Biochemist: A lysine sits on a loop at this site, just past the end of a helix. It belongs to our target, 5-carboxymethyl-2-hydroxymuconate Delta-isomerase from Kordiimonas.

The target sequence is: MPHLIIEYSSNDYSNNDVPAMMHAAHAAAMDSGLFQEHDIKVRAFPCDHTLVAGQPASLIHVTVYLLSGRDQDTQKMLAEKVLEHMATLKPEPSSLSVDCRDMDRTVYTKITAQP

The starting minibinder is: DDFIDRLTSLESLLAAFREVVIAMYANGSFSPEDREALERILRRAESIDVSGSSDRKRRRKASLIRVLRFYLTKFN

Computed backbone of the complex, before any changes:
């Protein structure tokens, strides 16, 4: 587990840009050294209407859900890796942000099909 | 290949990087040609002089270089 959820301004990023976003988030999770590759899940959601400082502008926000138990320094390092990889995207977003959120380890459940 | 050696701007190198990465994931493999392309992009990125550029452009060059080095290390 992690889940990386990308919200992006669809007026500024087309369907052709989405694979690069998703692979950047995936690569960032790998670069962190915290996860097995087969556990990393990424998805992207277009936002048809976005404001930054009250004006239409390009935006990417990544929310990273991970199991509880990692300290704040580790979560900060993970967020910085995600920010670094996402900062290579074209076009460059006017606002780029990342947040990490704990999931309760005692209730998280999954089924994985064998690769 | 020689096309990458002719790229002269940070934005063109970012575009070239994007295309290599998309192809790698679409093919499910990291070929010697992909590795050579990333190495050429890294050399060109390192040669771009950003000393007179904005802080934003300097940070973007630095990010590209660090990310390229990750890819070249990961897919050794």
């Amino acid at each position: 587990m992690p889940h990386l959820i990308i919200e992006y301004s669809s007026n500024d990023y087309s369907n052709n840009d989405v694979p690069a976003m998703m692979h950047a988030a995936h690569a960032a999770a790998m670069d962190s050294g915290l996860f097995q590759e087969h556990d990393i899940k990424v998805r992207a959601f277009p936002c048809d209407h976005t404001l930054v400082a009250g004006q239409p502008a390009s935006l990417i926000h990544v929310t990273v859900y991970l199991l509880s138990g990692r300290d704040q320094d580790t979560q900060k390092m993970l967020a910085e890796k995600v920010l670094e990889h996402m900062a290579t995207l074209k076009p460059e977003p006017s606002s780029l942000s990342v947040d990490c959120r704990d999931m309760d380890r005692t209730v998280y459940t999954k089924i994985t099909a064998q690769p | 290949d020689d096309f990458i050696d002719r790229l002269t701007s940070l934005e063109s190198l970012l575009a070239a990087f994007r295309e290599v990465v998309i192809a790698m994931y679409a093919n499910g493999s990291f070929s010697p040609e992909d590795r050579e392309a990333l190495e050429r992009i890294l050399r060109r990125a390192e040669s771009i002089d950003v000393s007179g550029s904005s802080d934003r452009k300097r940070r973007r060059k630095a990010s590209l270089i660090r990310v390229l080095r990750f890819y070249l290390t990961k897919f050794n």

How do they meet?

Structural biologist: That lysine is the target's Lys90. The binder's second helix lies against it and Thr88, and also reaches the target's Asp17 and His23. The fourth helix covers the target's helical surface around Ala27, Met30, Glu84 and His85, extending to Glu92 on the loop. All structures and binding changes here are computed predictions for each mutant, not measurements. Every edit is made to the binder and judged against the baseline, the best design so far.

Biochemist: What happens with phenylalanine in place of Val67?

Structural biologist: Val67, on the fourth helix, nestles against the target's Glu84, His85 and Thr88. Computed binding goes down sharply. The mutant cannot be placed reliably on the target, perhaps because the ring is too large for the space valine fills.

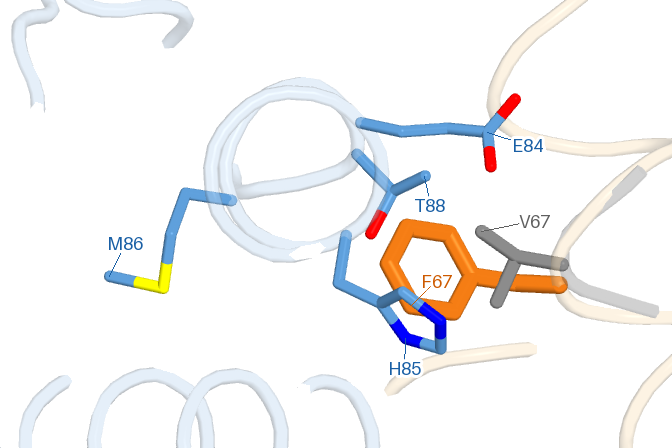
Phenylalanine (orange) in place of Val67 (gray), with the target's Glu84, His85 and Thr88 in blue. The close-ups each come from a single predicted structure, whose polar contacts are dashed; the text counts only contacts that most of the models share.

Biochemist: And asparagine in place of Phe70?

Structural biologist: Phe70, a turn further along, lies across the target's Ala27, Met30, Asp31 and His85. The modelled interface deteriorates badly, and no dependable arrangement emerges. A small polar amide probably cannot cover the surface that the ring does.

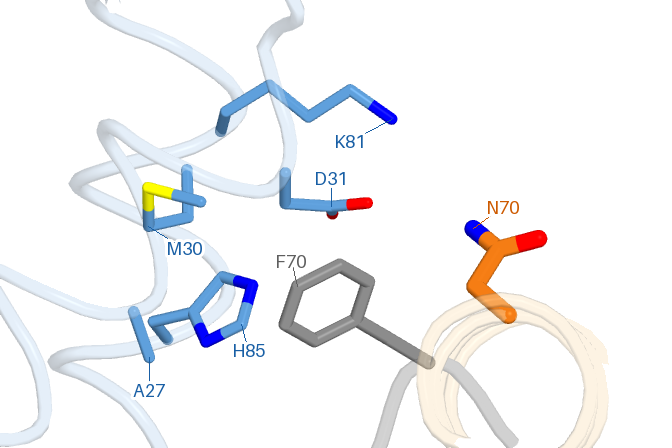
Asparagine in place of Phe70, with the target's Ala27, Met30, Asp31 and His85.

Biochemist: What about arginine in place of Tyr25?

Structural biologist: Tyr25, on the second helix, rests against the target's His23. This edit is predicted to destabilize the complex greatly. The binder's position becomes uncertain, so I can only infer that a flat ring suits the histidine better than a flexible, charged chain.

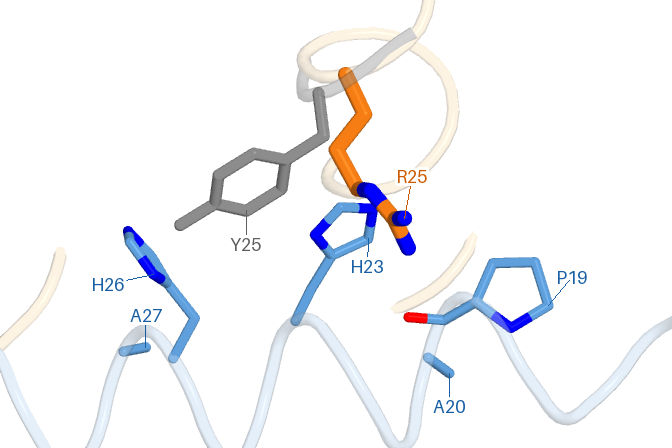
Arginine in place of Tyr25, with the target's Ala20, His23 and His26.

Biochemist: How does isoleucine in place of Phe70 fare?

Structural biologist: This replaces the ring spanning the target's Ala27, Met30, Asp31 and His85, and computed binding goes far down, with no trustworthy placement. Taken with asparagine, it suggests that the patch needs a broad aromatic face as well as hydrophobicity.

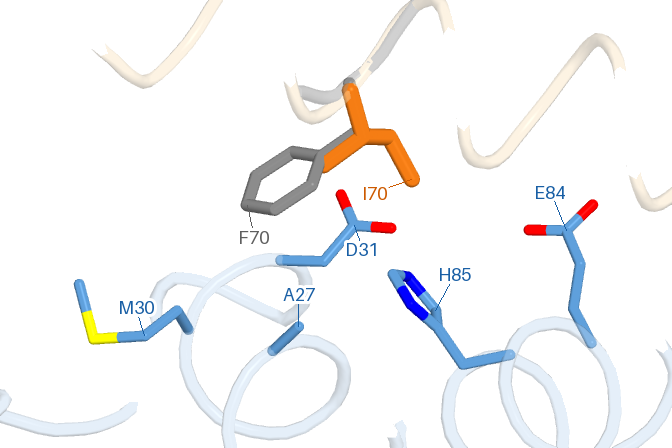
Isoleucine in place of Phe70, with the target's Ala27, Met30, Asp31 and His85.

Biochemist: And asparagine in place of Val67?

Structural biologist: Valine gives the target's Glu84, His85 and Thr88 a nonpolar surface to lean on. With asparagine the modelled interface deteriorates, and the new contacts are uncertain. The two are similar in size, so polarity or shape may be the problem. The starting design remains the baseline.

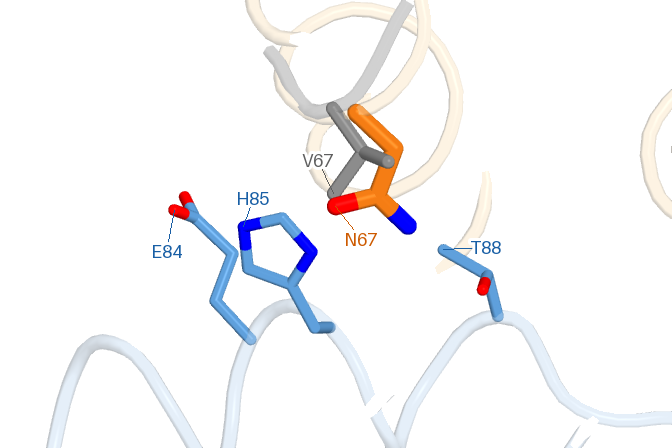
Asparagine in place of Val67, with the target's Glu84, His85 and Thr88.

Biochemist: What does glutamate in place of Ala15 do?

Structural biologist: Ala15, on the second helix, touches the target's Lys90. Computed binding goes up, and this mutant becomes the baseline. Glu15 still lies against the lysine, and their opposite charges may help, although no salt bridge appears. Elsewhere, the binder's Arg60 gains a hydrogen bond to the backbone of the target's Ala87. The binder's Arg66 gains a salt bridge to the target's Asp31, while nearing the like charge of Lys81. The benefit could therefore be partly indirect.

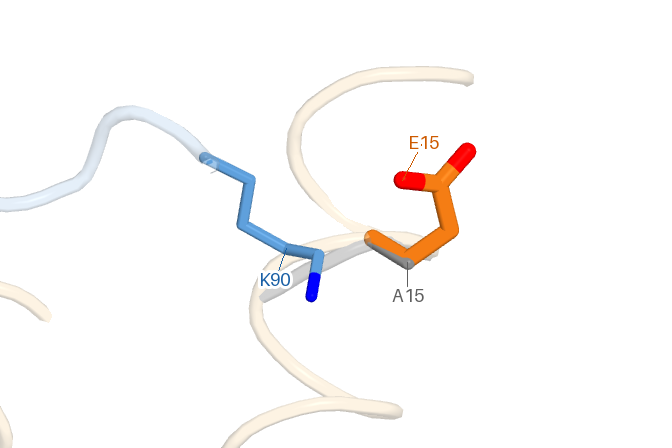
Glutamate in place of Ala15, with the target's Lys90.

Biochemist: With Glu15 carried forward, what comes of asparagine in place of Val67?

Structural biologist: The edit again removes the valine beside the target's Glu84, His85 and Thr88, and here it is predicted to destabilize the complex severely. The binder sits differently, with Asn67 hydrogen bonding to the target's Asp31 and Lys81. Those polar partners apparently do not make up for the original fit.

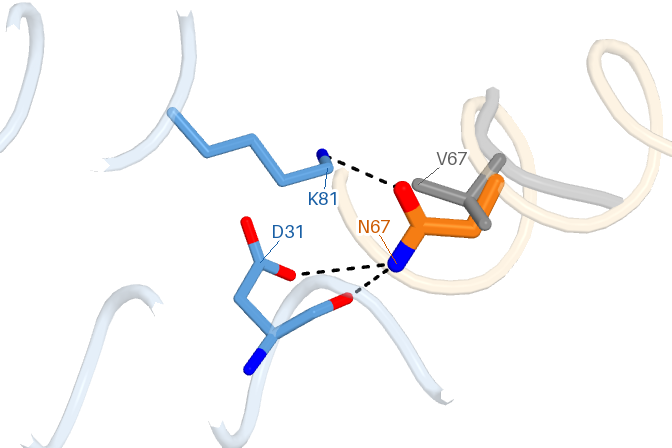
Asparagine in place of Val67, with the target's Asp31 and Lys81.

Biochemist: What about lysine in place of Arg18?

Structural biologist: In the baseline, this second-helix arginine forms a salt bridge with the target's Asp17, hydrogen bonds to the backbone of Asn16 and touches Ala20. Computed binding goes down steeply. Lysine keeps only the salt bridge, so preserving the charge seems insufficient, though the lost contacts need not be the cause.

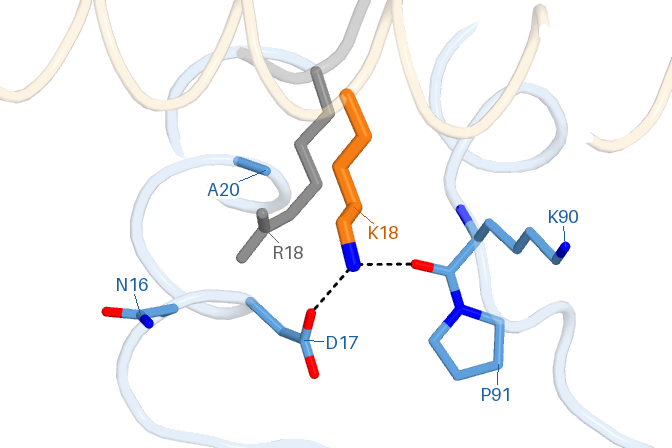
Lysine in place of Arg18, with the target's Asn16, Asp17 and Ala20.

Biochemist: And lysine in place of Arg66?

Structural biologist: Arg66, on the fourth helix, lies along the target's Glu84 and pairs with both it and Asp31, close to Lys81. The modelled interface deteriorates greatly. Lysine retains just the Glu84 salt bridge. Arginine's wide, flat guanidinium group may fit between these acidic side chains better than a compact amine.

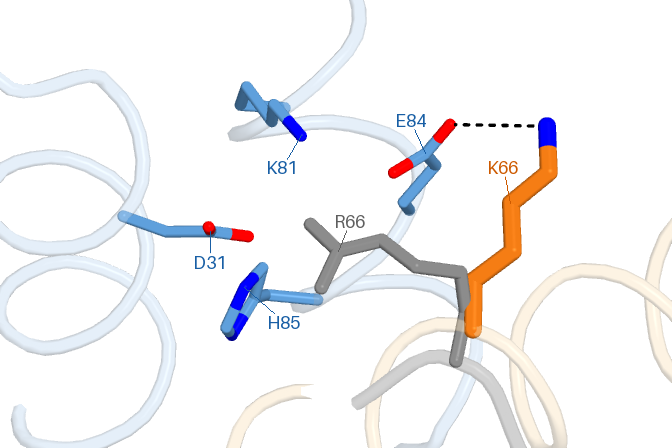
Lysine in place of Arg66, with the target's Asp31, Lys81 and Glu84.

Biochemist: How about asparagine in place of Arg18?

Structural biologist: This removes the arginine that reaches the target's Asn16, Asp17 and Ala20. Computed binding is about unchanged, and the baseline stays. Asn18 hydrogen bonds to the backbone of the target's Thr88, while the binder's Glu11 approaches the like-charged target Glu92. The new bond may compensate, but arginine's contacts look dispensable, and their loss alone does not explain the lysine result.

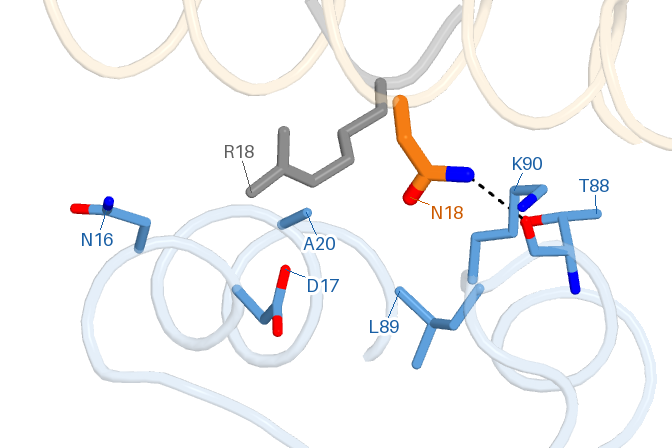
Asparagine in place of Arg18, with the target's Asn16, Asp17, Ala20 and Thr88.

Biochemist: What happens with phenylalanine in place of Arg59?

Structural biologist: Arg59, on the fourth helix, has no consistent contact with the target. The edit is predicted to stabilize the complex, and it joins Glu15 in the baseline. The ring settles against the target's Leu83, Glu84 and Ala87, probably burying nonpolar surface that arginine leaves uncovered. Meanwhile, the binder's Tyr25 and Arg56 stop resting against the target's His26 and Glu92, respectively. The binder's Arg66 also loses its bridge to the target's Asp31, so that bridge seems not to be essential.

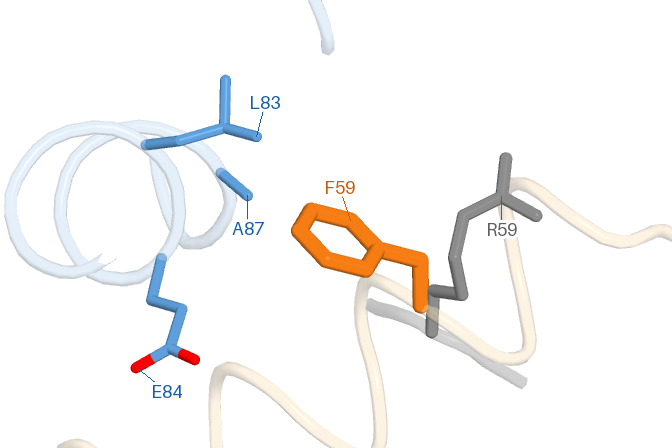
Phenylalanine in place of Arg59, with the target's Leu83, Glu84 and Ala87.

Biochemist: And alanine in place of Val67?

Structural biologist: Valine now sits against the target's His85 and Thr88. Computed binding goes down a long way. Alanine only grazes those residues, and its methyl group likely leaves the space underfilled.

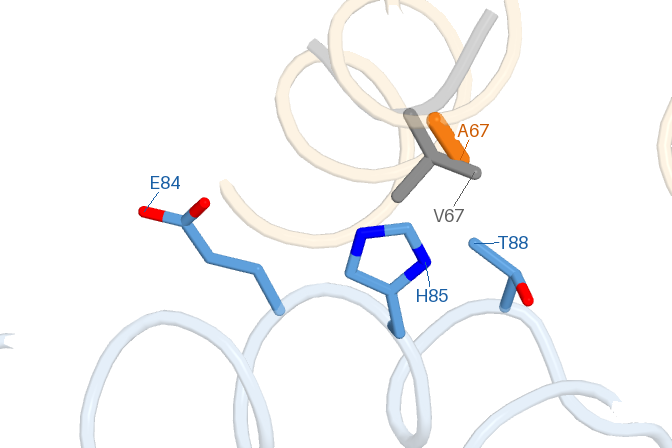
Alanine in place of Val67, with the target's Glu84, His85 and Thr88.

Biochemist: What does serine in place of Leu64 do?

Structural biologist: Leu64, on the fourth helix, just brushes the target's Thr88. The modelled interface deteriorates. Serine brushes it too, and the binder's Arg18 regains contact with the target's Ala20, but the binder's Glu11, Leu14 and Glu15 all lose hold of the target's Lys90. Leucine may help keep the binder's helices aligned for those contacts.

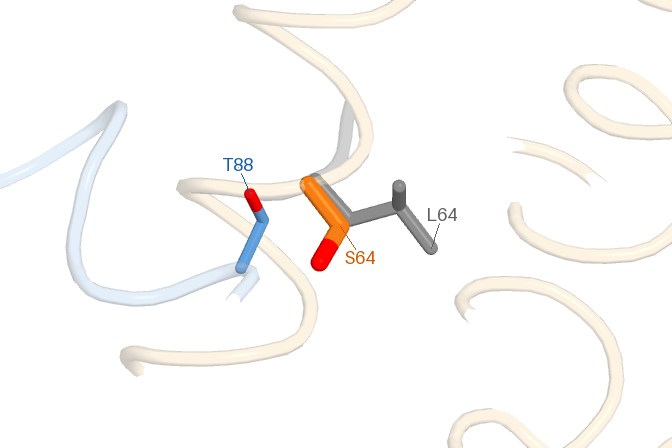
Serine in place of Leu64, with the target's Thr88.

Biochemist: And serine in place of Leu14?

Structural biologist: Leu14, on the second helix, presses against the target's Thr88 and Lys90. The edit is predicted to destabilize the complex substantially. Serine hardly reaches Thr88. The binder's Glu11 and Arg18 lose their salt bridges, and its Arg60 loses the bond to the target's Ala87. In exchange, the binder's Glu15 pairs with Lys90 and its Arg56 leans on the target's Glu92. Leucine's nonpolar bulk probably seats this region in a way those gains cannot replace.

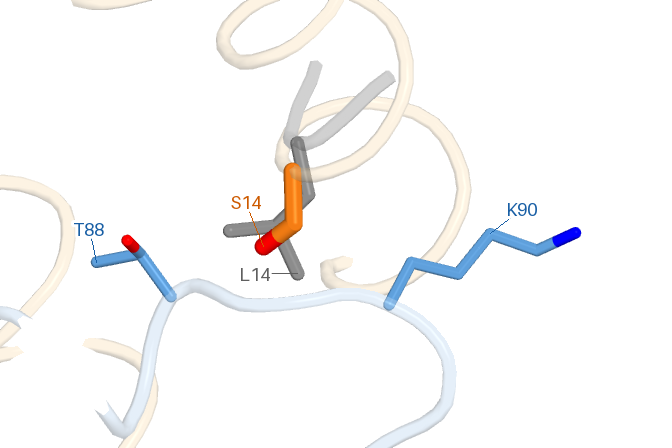
Serine in place of Leu14, with the target's Thr88 and Lys90.

Biochemist: How does methionine in place of Val67 fare?

Structural biologist: This exchanges the valine against the target's His85 and Thr88 for a longer, flexible chain. Computed binding goes down heavily, and the mutant has no reliable position. Since larger, smaller and polar replacements all lose ground, the spot appears to need valine's compact, branched, nonpolar shape.

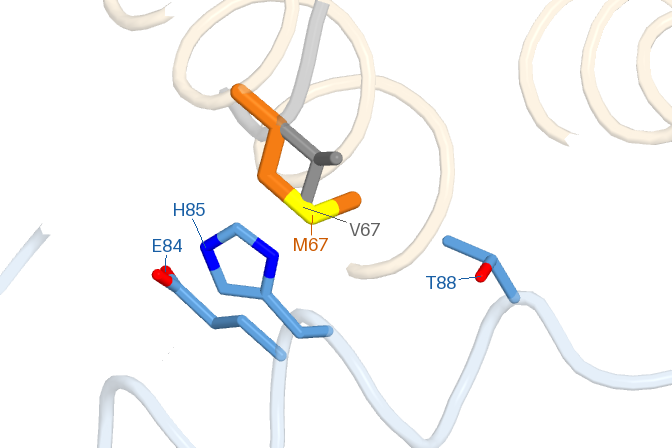
Methionine in place of Val67, with the target's Glu84, His85 and Thr88.

Biochemist: What about glutamate in place of Ala26?

Structural biologist: Ala26 is on the second helix, without a lasting target contact. The modelled interface holds about level, and the edit is not kept. Glutamate finds no regular partner either, which probably explains why the added charge matters little.

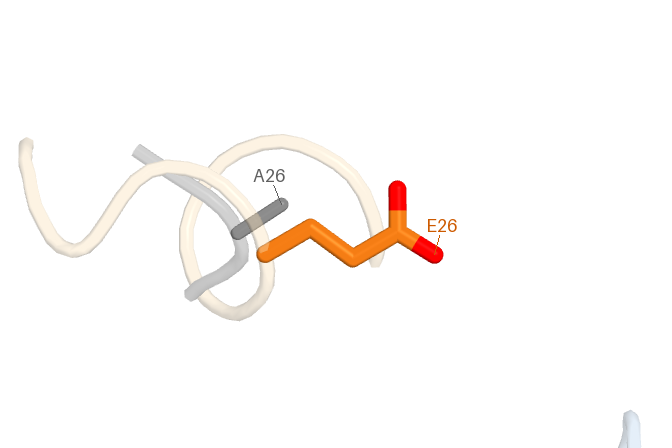
Glutamate in place of Ala26, with no target residue near enough to draw.

Biochemist: And alanine in place of Ser47?

Structural biologist: Ser47, on the third helix, does not steadily engage the target. Computed binding stays much the same, so the baseline stands. Alanine is equally uninvolved, suggesting that the hydroxyl contributes little.

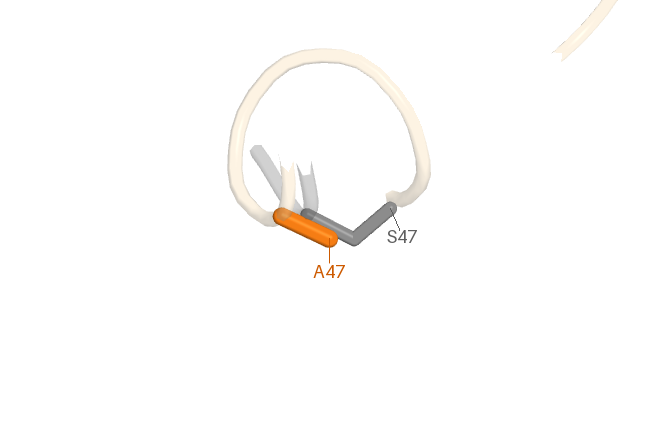
Alanine in place of Ser47, with no target residue near enough to draw.

Biochemist: What comes of tyrosine in place of Glu11?

Structural biologist: Glu11, on the second helix, forms a salt bridge with the target's Lys90. Computed binding goes down. Tyr11 makes a backbone hydrogen bond with that lysine, and the binder's Glu15 switches from lying against it to forming a salt bridge. The lysine seems better served with both glutamates nearby.

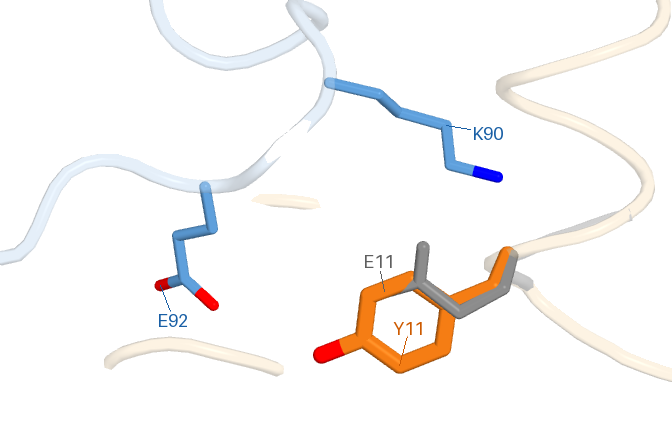
Tyrosine in place of Glu11, with the target's Lys90 and Glu92.

Biochemist: And histidine in place of Arg60?

Structural biologist: Arg60, on the fourth helix, hydrogen bonds to the target's backbone at Ala87 and Leu89, and lies along Glu92 in a salt bridge. The modelled interface deteriorates sharply. Histidine touches and hydrogen bonds to both Ala87 and Glu92, but the Leu89 bond and the salt bridge disappear. The binder's Glu11 adds a backbone hydrogen bond with the target's Lys90, and the binder's Arg56 settles against Glu92. Even so, a shorter, mostly neutral histidine likely lacks the reach and charge this loop needs.

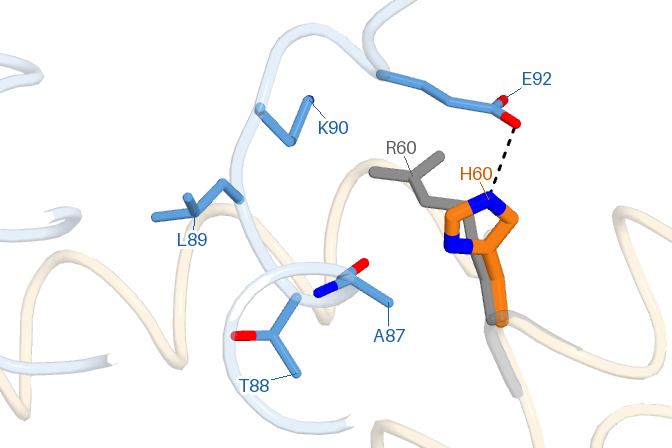
Histidine in place of Arg60, with the target's Ala87, Leu89 and Glu92.

Biochemist: Which design is best overall?

Structural biologist: The one with glutamate in place of Ala15 and phenylalanine in place of Arg59. Its computed binding is far above the starting design's, and its interface is predicted with confidence.

Its sequence is: DDFIDRLTSLESLLEAFREVVIAMYANGSFSPEDREALERILRRAESIDVSGSSDRKRFRKASLIRVLRFYLTKFN

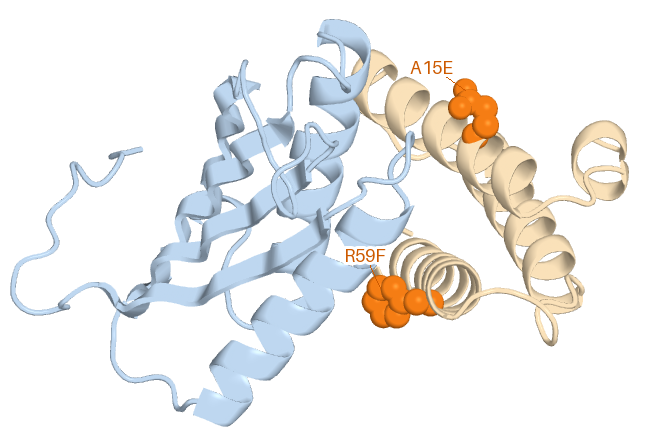
The final complex, with the target pale blue, the binder pale orange and the binder's Glu15 and Phe59 as orange spheres.

Biochemist: So what does this target want from a binder?

Structural biologist: The predictions favor a closely fitted nonpolar center. That means the binder's Val67 against the target's His85 and Thr88, its Phe70 over the patch around Ala27 and Met30, and its Leu14 against Thr88 and Lys90. Aromatic rings extend that surface, with binder Tyr25 at the target's His23 and binder Phe59 at Leu83, Glu84 and Ala87. The binder's Leu64 appears to give indirect support.

Around the center, they favor complementary charges: glutamates at binder positions 11 and 15 for the target's Lys90, and arginines at 60 and 66 for its Glu92 and Glu84. Binder position 18 accepts arginine or asparagine, while 26 and 47 tolerate the edits tried.

They argue against changing the size or polarity of the binder's Val67, giving up its rings at 25 and 70, putting serine at 14 or 64, or trading the charge at 11 for tyrosine. Even seemingly conservative swaps, lysine at 18 or 66 and histidine at 60, carry a large cost in predicted binding.